Recognizing a strand edge and a helix on a Geosporobacter ATPase domain

An exposed strand edge beside a helix poses a double chemical problem. Its backbone amides and carbonyls need partners at the right spacing if they are to give up water, while the nonpolar side chains nearby need a surface of complementary shape. Such a site, on a histidine kinase-like ATPase domain-containing protein from Geosporobacter, was the target of a 73-residue minibinder. All structures and binding outcomes here were computational predictions, presumably sensible estimates but not measured results.

Target sequence: MDTLNENCGLPEINKEGKILAQLNLNADIPALKIFKYYCHEIASLYLKEPDKIFEFILCSDEVFVNCIVHGYKGKGGVVNIQFELEDNYLVTYIRDFGVGICEKYLEGIPELVEDPFCENGRGLFLVNSLSSKLEIERCQDQGTLVKIYFERMC

Starting binder: GNLFLVLRSLPYDEDIFIHTIEDDRAFIKSKRELTEEEVEEIREVLSKYGFDDVEQVEDNKLEVILSEEELSQ

In silico complex, binder last:
Amino acid sequence: MDTLNENCGLPEINKEGKILAQLNLNADIPALKIFKYYCHEIASLYLKEPDKIFEFILCSDEVFVNCIVHGYKGKGGVVNIQFELEDNYLVTYIRDFGVGICEKYLEGIPELVEDPFCENGRGLFLVNSLSSKLEIERCQDQGTLVKIYFERMC
Amino acid sequence: GNLFLVLRSLPYDEDIFIHTIEDDRAFIKSKRELTEEEVEEIREVLSKYGFDDVEQVEDNKLEVILSEEELSQ
């Protein structure tokens, strides 16, 4: 992991999809603002419908906040992000190197689970409900890779 | 302006993308070396959309400094 953010499931530069952007940020509130700025700029071009733009930003916010609060426990750390166009999807890859996501969520996000005692799962439940597809992977070394898919509106 | 609109307006947009490492700098990176003509074309389109603070830093990389107005949107 010695140069670019090509580790642990982030697409390589020469892959089949179109890479829109790569962001190397810290897991903190100032960086969240930068991340949301790019989310809005990209979504306004590829999702277009205001409700979809709002949902995309909400989902992206939830995942990034999970990196801040749960991945790094408020102490900060690297968050590598890649935005891609793949077929009919805008795909957002979010990779942190914090504590790994709970194994429970690797077996699938409960579609209809309402857990009043699990505040972490509520955000991921929303992301799974609002996005076209959500994939989560605990990385072999450390941390988590999240992929969020939104169908494009062209 | 919107940097992604700049990229989309170029005939070789499949070869270029945005990379940022910090808060106020964006890099337009290319999967290949850019010709002088391509660099000038990128500068012209960037300027058209209001991005005038641009410097080529490597054969495949241009630095764009984002203004506070850009980042506050």

In the starting complex, the binder's first strand paired with the target's strand, Ile18 and Thr20 making backbone hydrogen bonds to target Leu20, Gln22 and Asn24. From the binder's first helix, Phe4 reached among target Leu20, Ala21, Tyr38, Glu41 and Ile42, while Leu5 and Arg8 lay against target Leu45. Each candidate was made from the working design, the most favored sequence up to that point, and compared with it. Swaps always refer to the binder.

1. Phenylalanine 17 to histidine and histidine 19 to alanine, both in the first strand, made the candidate far less likely to bind, by the model. Phe17 had rested against target Ile13, Ile19, Leu20 and Gln22, and His19 had lain along target Gln22 and hydrogen-bonded to Asn24. The candidate could not be placed reliably on the target. A more polar ring may have suited the aliphatic patch poorly, and alanine offered little surface, but the two effects could not be separated.

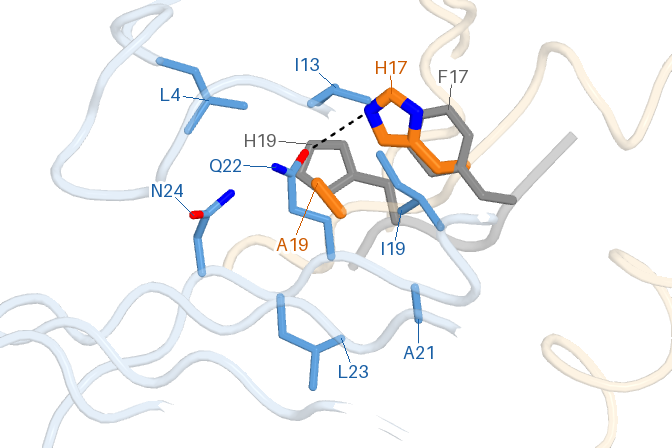
Phenylalanine 17 to histidine and histidine 19 to alanine near target Ile13, Ile19, Gln22 and Asn24, with old side chains gray, new ones orange and target residues blue. Each close-up shows one of several predicted models, with close polar atoms joined by dashes; only those that persist from model to model count as bonds in the text.

2. Changing alanine 26 to aspartate, in the second strand, sharply lowered the predicted likelihood of binding. Ala26 had only grazed target Tyr38, and with aspartate the model found no dependable arrangement of the complex. A carboxylate is costly to strip of water and is a poor strand former, so either burial near the ring or a disturbed binder sheet could have been responsible.

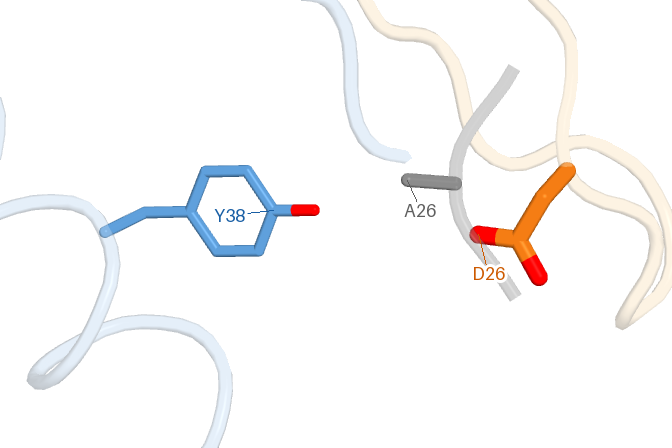
Alanine 26 to aspartate beside target Tyr38.

3. With phenylalanine 17 to isoleucine as its only swap, the next candidate was much less likely to bind in the model. Isoleucine kept the first strand's contacts with target Ile13, Ile19 and Gln22 but lost Leu20. A new hydrogen bond from binder His19 to the backbone of target Gln22 did not make up the difference. Since isoleucine is both nonpolar and comfortable in a strand, the reach and flat face of the phenyl ring appeared to matter.

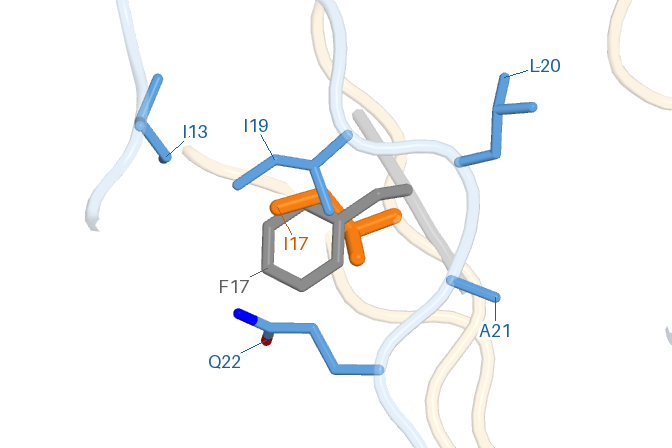
Phenylalanine 17 to isoleucine among target Ile13, Ile19, Leu20 and Gln22.

4. Leucine 71 to valine, in the third helix, left the binder less likely to bind, by the model. Both side chains merely brushed target Tyr37, so the contacts did not explain the decline. Valine's shorter reach and lower helix propensity were possible causes.

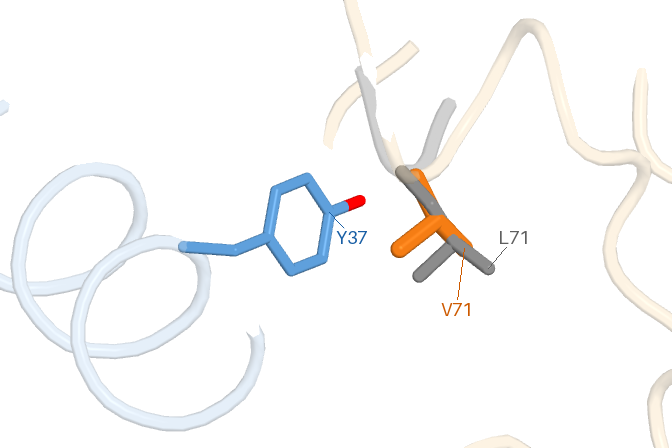
Leucine 71 to valine next to target Tyr37.

5. Aspartate 23 to methionine, in a loop, was combined with leucine 71 to serine, and the model judged binding far less likely. Asp23 had been in marginal contact with target Ile34, and Leu71 with target Tyr37. No trustworthy complex emerged afterward. Aspartate often stabilizes turns, and serine removes most of leucine's nonpolar surface, so either swap might have done the damage.

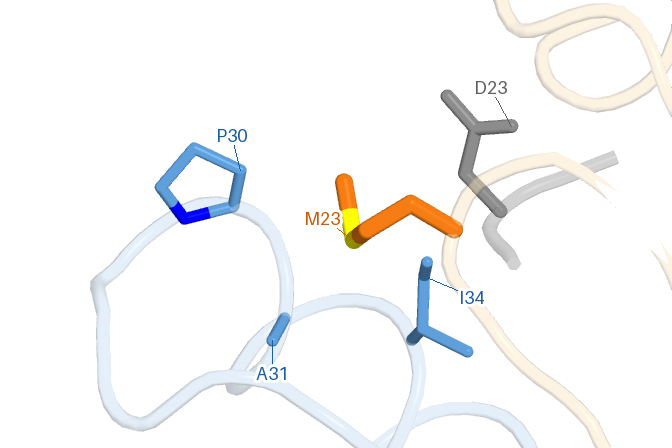
Aspartate 23 to methionine near target Pro30, Ala31 and Ile34.

6. Glutamate 70 to aspartate, in the third helix, made the candidate more likely to bind, by the model. The swap kept the negative charge and shortened the side chain by a methylene group. Contact with target Tyr37 was faint both before and after, leaving no evident reason for the gain. Asp70 entered the working design.

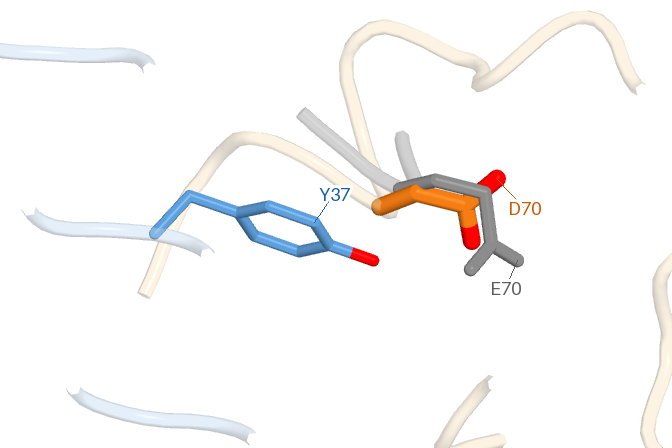
Glutamate 70 to aspartate beside target Tyr37.

7. Two loop swaps, aspartate 13 to alanine and glutamine 73 to leucine, together reduced the modelled chance of binding. Ala13 preserved the hydrogen bond to target Lys18, which used the binder's backbone, but it had no charge to complement the lysine. Gln73 had skimmed target His40, whereas Leu73 found no lasting partner. Elsewhere, binder Arg8 lost its contact with target Tyr46, and binder Ile16 its backbone hydrogen bond to target Lys18. The cost could not be assigned to either swap.

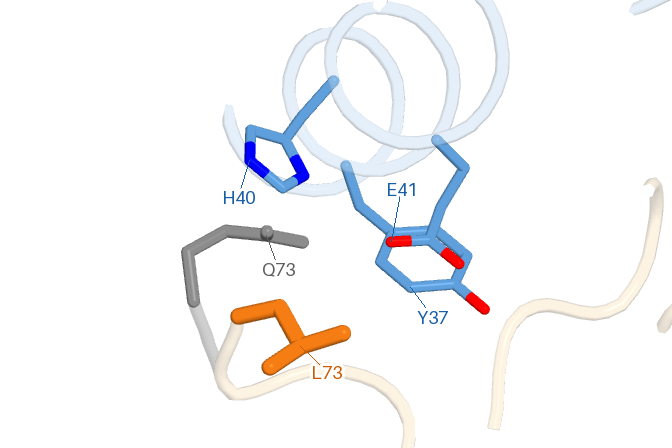
Glutamine 73 to leucine near target Tyr37, His40 and Glu41.

8. Phenylalanine 4 to histidine in the first helix, with phenylalanine 17 to tryptophan in the first strand, gave a candidate that the model considered much less likely to bind. Phe4 had sat between the target's strand and helix, against Leu20, Ala21, Tyr38, Glu41 and Ile42, and Phe17 had covered the patch around target Ile19. The candidate's position on the target was uncertain. Histidine may have been too polar for the first site, or tryptophan too bulky for the second, although both are aromatic.

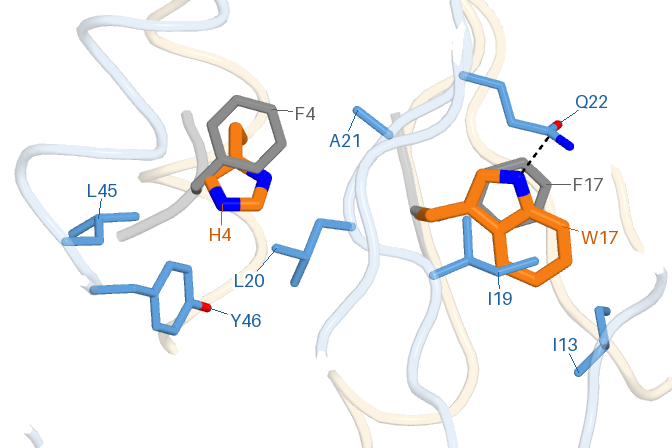
Phenylalanine 4 to histidine and phenylalanine 17 to tryptophan with target Ile13, Ile19, Leu20, Ala21, Gln22, Leu45 and Tyr46.

9. After arginine 8 to tyrosine in the first helix and glutamate 22 to lysine in a loop, predicted binding became far less likely. Arg8 had lain against target Tyr46, which Tyr8 scarcely reached. Lys22 retained the backbone hydrogen bond with target Asn24. A rigid phenol may have fitted less well than the flexible arginine, and the charge reversal may have added a cost, but the small change in contacts did not account for so large a fall.

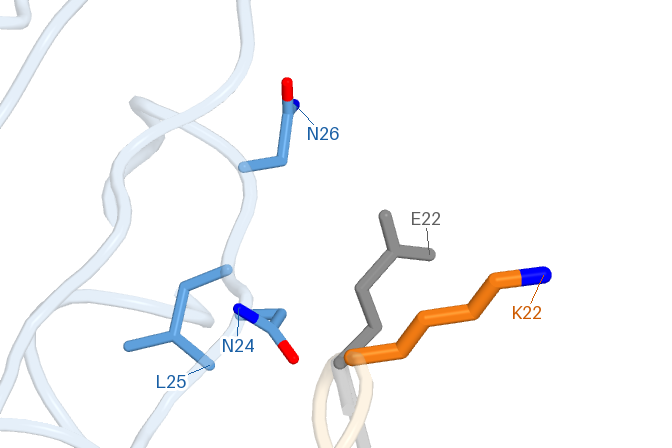
Glutamate 22 to lysine alongside target Asn24, Leu25 and Asn26.

10. Lysine 29 to glutamine and lysine 61 to arginine, in the second and fourth strands, raised the likelihood of binding in the model. Neither position held a persistent contact with the target, before or after. The pair removed a positive charge and may have acted through the binder's own sheet, though the contacts gave no explanation. Both swaps joined Asp70 in the working design.

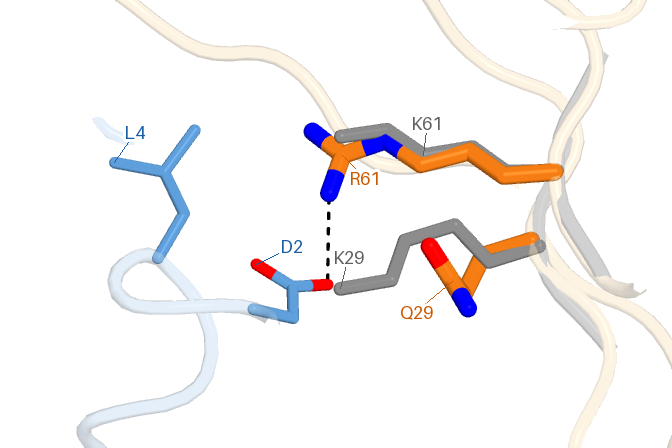
Lysine 29 to glutamine and lysine 61 to arginine, drawn with target Asp2 and Leu4.

11. Arginine 8 to histidine, alone in the first helix, made binding less likely, by the model. Arginine's close contact with target Tyr46 dwindled to a glancing one, and binder Asn2 lost its contact with target Leu45. In this setting the shorter side chain seemed to hold the helix less snugly against the target.

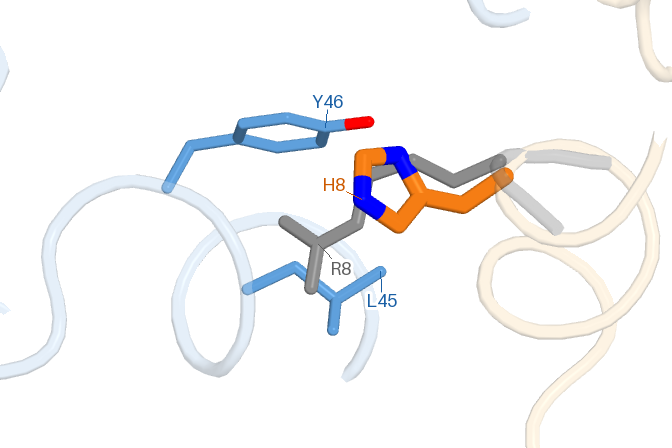
Arginine 8 to histidine near target Leu45 and Tyr46.

12. The loop swap lysine 31 to leucine produced a steep drop in the predicted chance of binding. Lys31 had leaned on target Ile13, and in the starting complex it had also hydrogen-bonded to that residue's backbone. The leucine candidate yielded no reliable placement. Lysine offers a long hydrocarbon stem with a hydrogen-bond donor at its tip, and a shorter, branched, wholly nonpolar side chain apparently could not stand in for it.

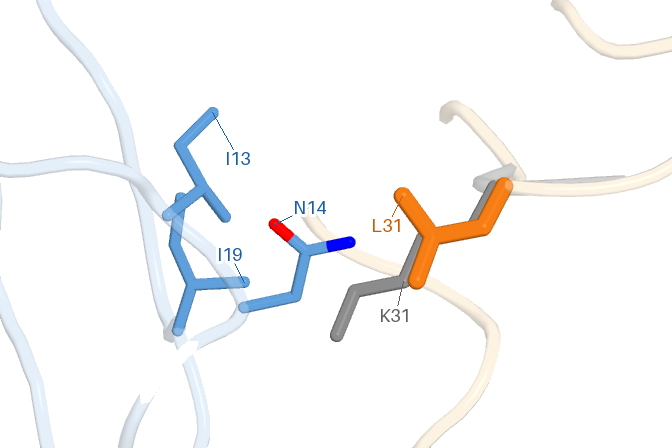
Lysine 31 to leucine, overlaid on the working design's position near target Ile13, Asn14 and Ile19.

13. Leucine 7 to phenylalanine, in the first helix, gave a candidate less likely to bind than the working design, according to the model. Leu7 had hardly met target Leu20, while Phe7 pressed against both Lys18 and Leu20, and binder Leu66 gained contact with target Tyr37. However, binder Phe17 lost its contact with target Leu20, as had happened when isoleucine occupied position 17. The added ring may have crowded out a more useful interaction.

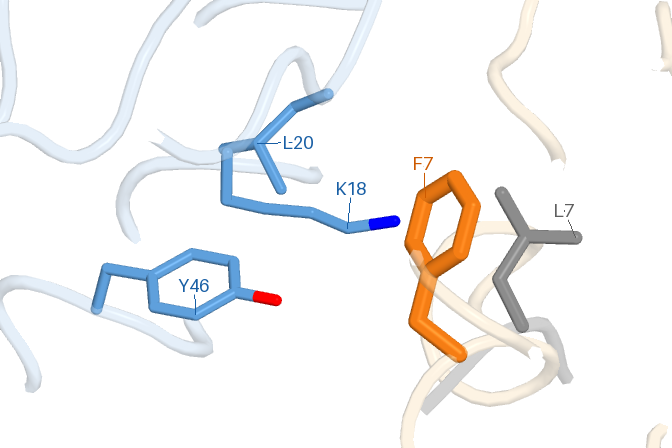
Leucine 7 to phenylalanine among target Lys18, Leu20 and Tyr46.

14. Leucine 71 to glutamine in the third helix, with glutamine 73 to methionine at the chain's end, left the candidate far less likely to bind, by the model. In the working design Leu71 now sat firmly against target Tyr37, which Gln71 only grazed. Met73 settled on that tyrosine, whereas Gln73 had just brushed target His40. Together with the valine and serine candidates, this suggested a preference for leucine at 71, although only valine had been tested alone.

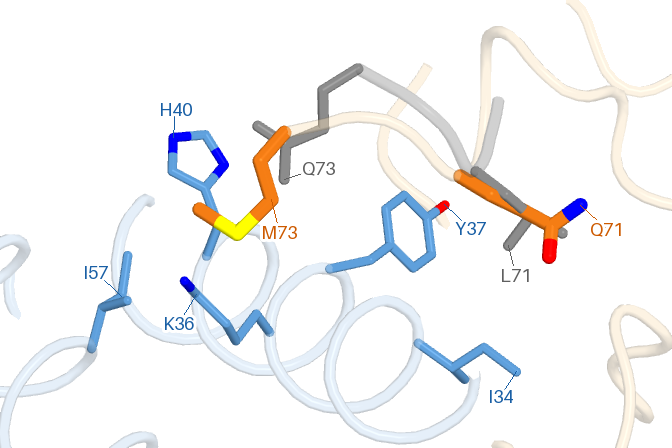
Leucine 71 to glutamine and glutamine 73 to methionine around target Ile34, Tyr37 and His40.

15. Isoleucine 18 to alanine and threonine 20 to asparagine, both in the first strand, greatly reduced the modelled likelihood of binding. The original residues had paired with the backbone of target Leu20, Gln22 and Asn24. Ile18 had also contacted target Ala21 and Tyr38, while Thr20 had contacted target Leu23 and Tyr38 and hydrogen-bonded through its side chain to the Asn24 backbone. The model could not position the candidate with confidence. Removing two beta-branched residues probably cost both nonpolar contact and the extended shape needed for pairing.

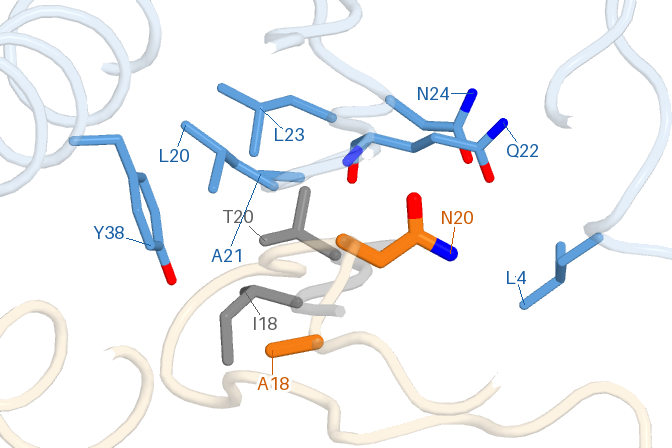
Isoleucine 18 to alanine and threonine 20 to asparagine, overlaid on the working design's position along target Leu20 to Asn24 and Tyr38.

16. Phenylalanine 17 to lysine in the first strand and aspartate 70 to phenylalanine in the third helix made predicted binding much less likely. Phe17 had lain against target Ile19, Leu20 and Gln22, and Asp70 at the fringe of target Tyr37. No credible complex resulted. A charge on a largely nonpolar patch was a plausible cause, consistent with the other replacements of Phe17, but Phe70 may have contributed.

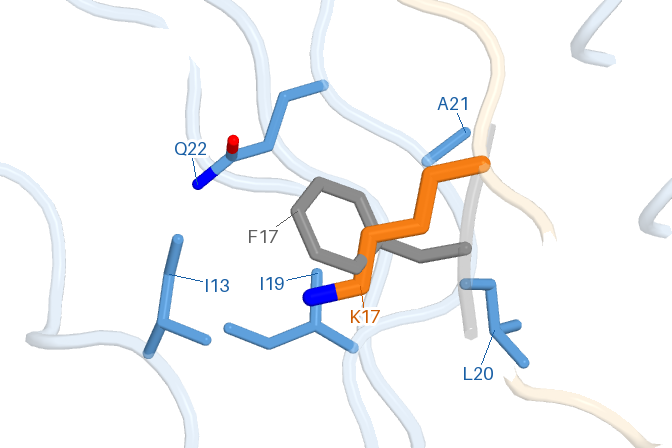
Phenylalanine 17 to lysine among target Ile13, Ile19, Leu20 and Gln22.

17. Arginine 8 to histidine in the first helix, now paired with histidine 19 to phenylalanine in the first strand, made the candidate more likely to bind, by the model. His8 kept arginine's contact with target Tyr46 and added a hydrogen bond to it. Phe19 gave up histidine's hydrogen bond to target Asn24 and touched Gln22 and Asn24 only lightly. Binder Leu7 gained a backbone hydrogen bond to target Lys18 and contact with Leu20, and binder Thr20 gained a backbone hydrogen bond to target Asn24. Lost were the hydrogen bonds from binder Asn2 to the target Glu41 side chain and from the binder Asp13 backbone to target Lys18, along with binder Ile18's contact with target Tyr38. Since His8 alone had been unfavorable, Phe19 may have shifted the fit so that histidine could reach the tyrosine, though Phe19 was never tested alone. Both swaps were kept.

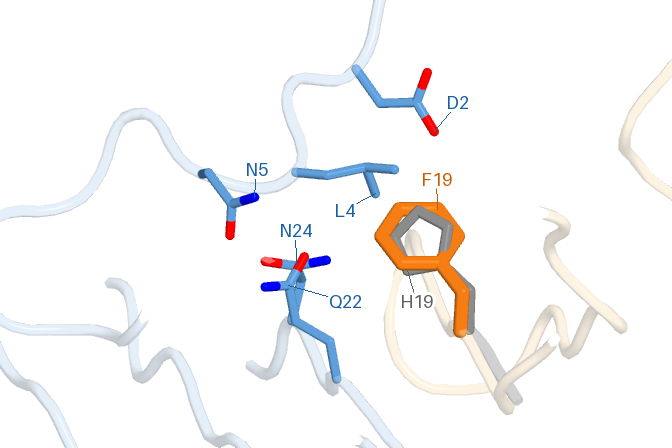
Histidine 19 to phenylalanine near target Leu4, Gln22 and Asn24.

This last candidate was the best overall. Carrying His8, Phe19, Gln29, Arg61 and Asp70, it had a confidently predicted interface and was far more likely to bind than the starting design, by the model.

Final binder: GNLFLVLHSLPYDEDIFIFTIEDDRAFIQSKRELTEEEVEEIREVLSKYGFDDVEQVEDNRLEVILSEEDLSQ

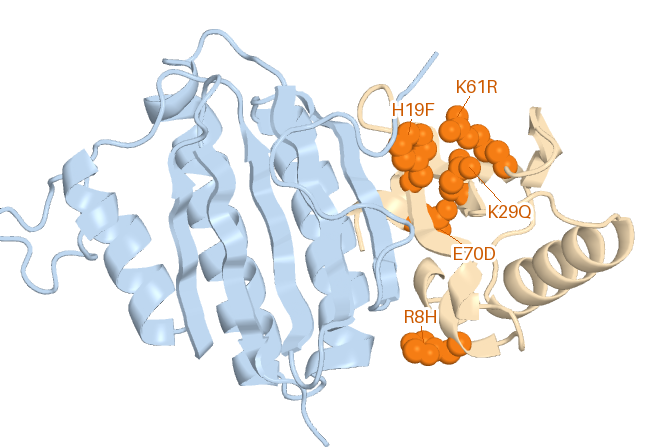
The final complex, with the target pale blue, the binder pale orange and side chains that differ from the start shown as orange spheres.

For this target, the predictions favored a binder strand paired with target Leu20, Gln22 and Asn24, with beta-branched residues at binder positions 18 and 20. They favored phenylalanine at 17 against target Ile13, Ile19 and Leu20, and retained phenylalanine at 4 between the target's strand and helix. Around that core, the preferred binder had Lys31 donating a hydrogen bond to the target Ile13 backbone, Asp13 in a salt bridge with target Lys18, Leu5 against target Leu45 and Leu71 against target Tyr37. Histidine at 8 suited target Tyr46 only in company with Phe19, and Gln29, Arg61 and Asp70 were favored for reasons the contacts did not reveal. The predictions argued against aspartate at 26, leucine at 31, a phenyl ring at 7, smaller or polar residues at 71, and every tested replacement of Phe17.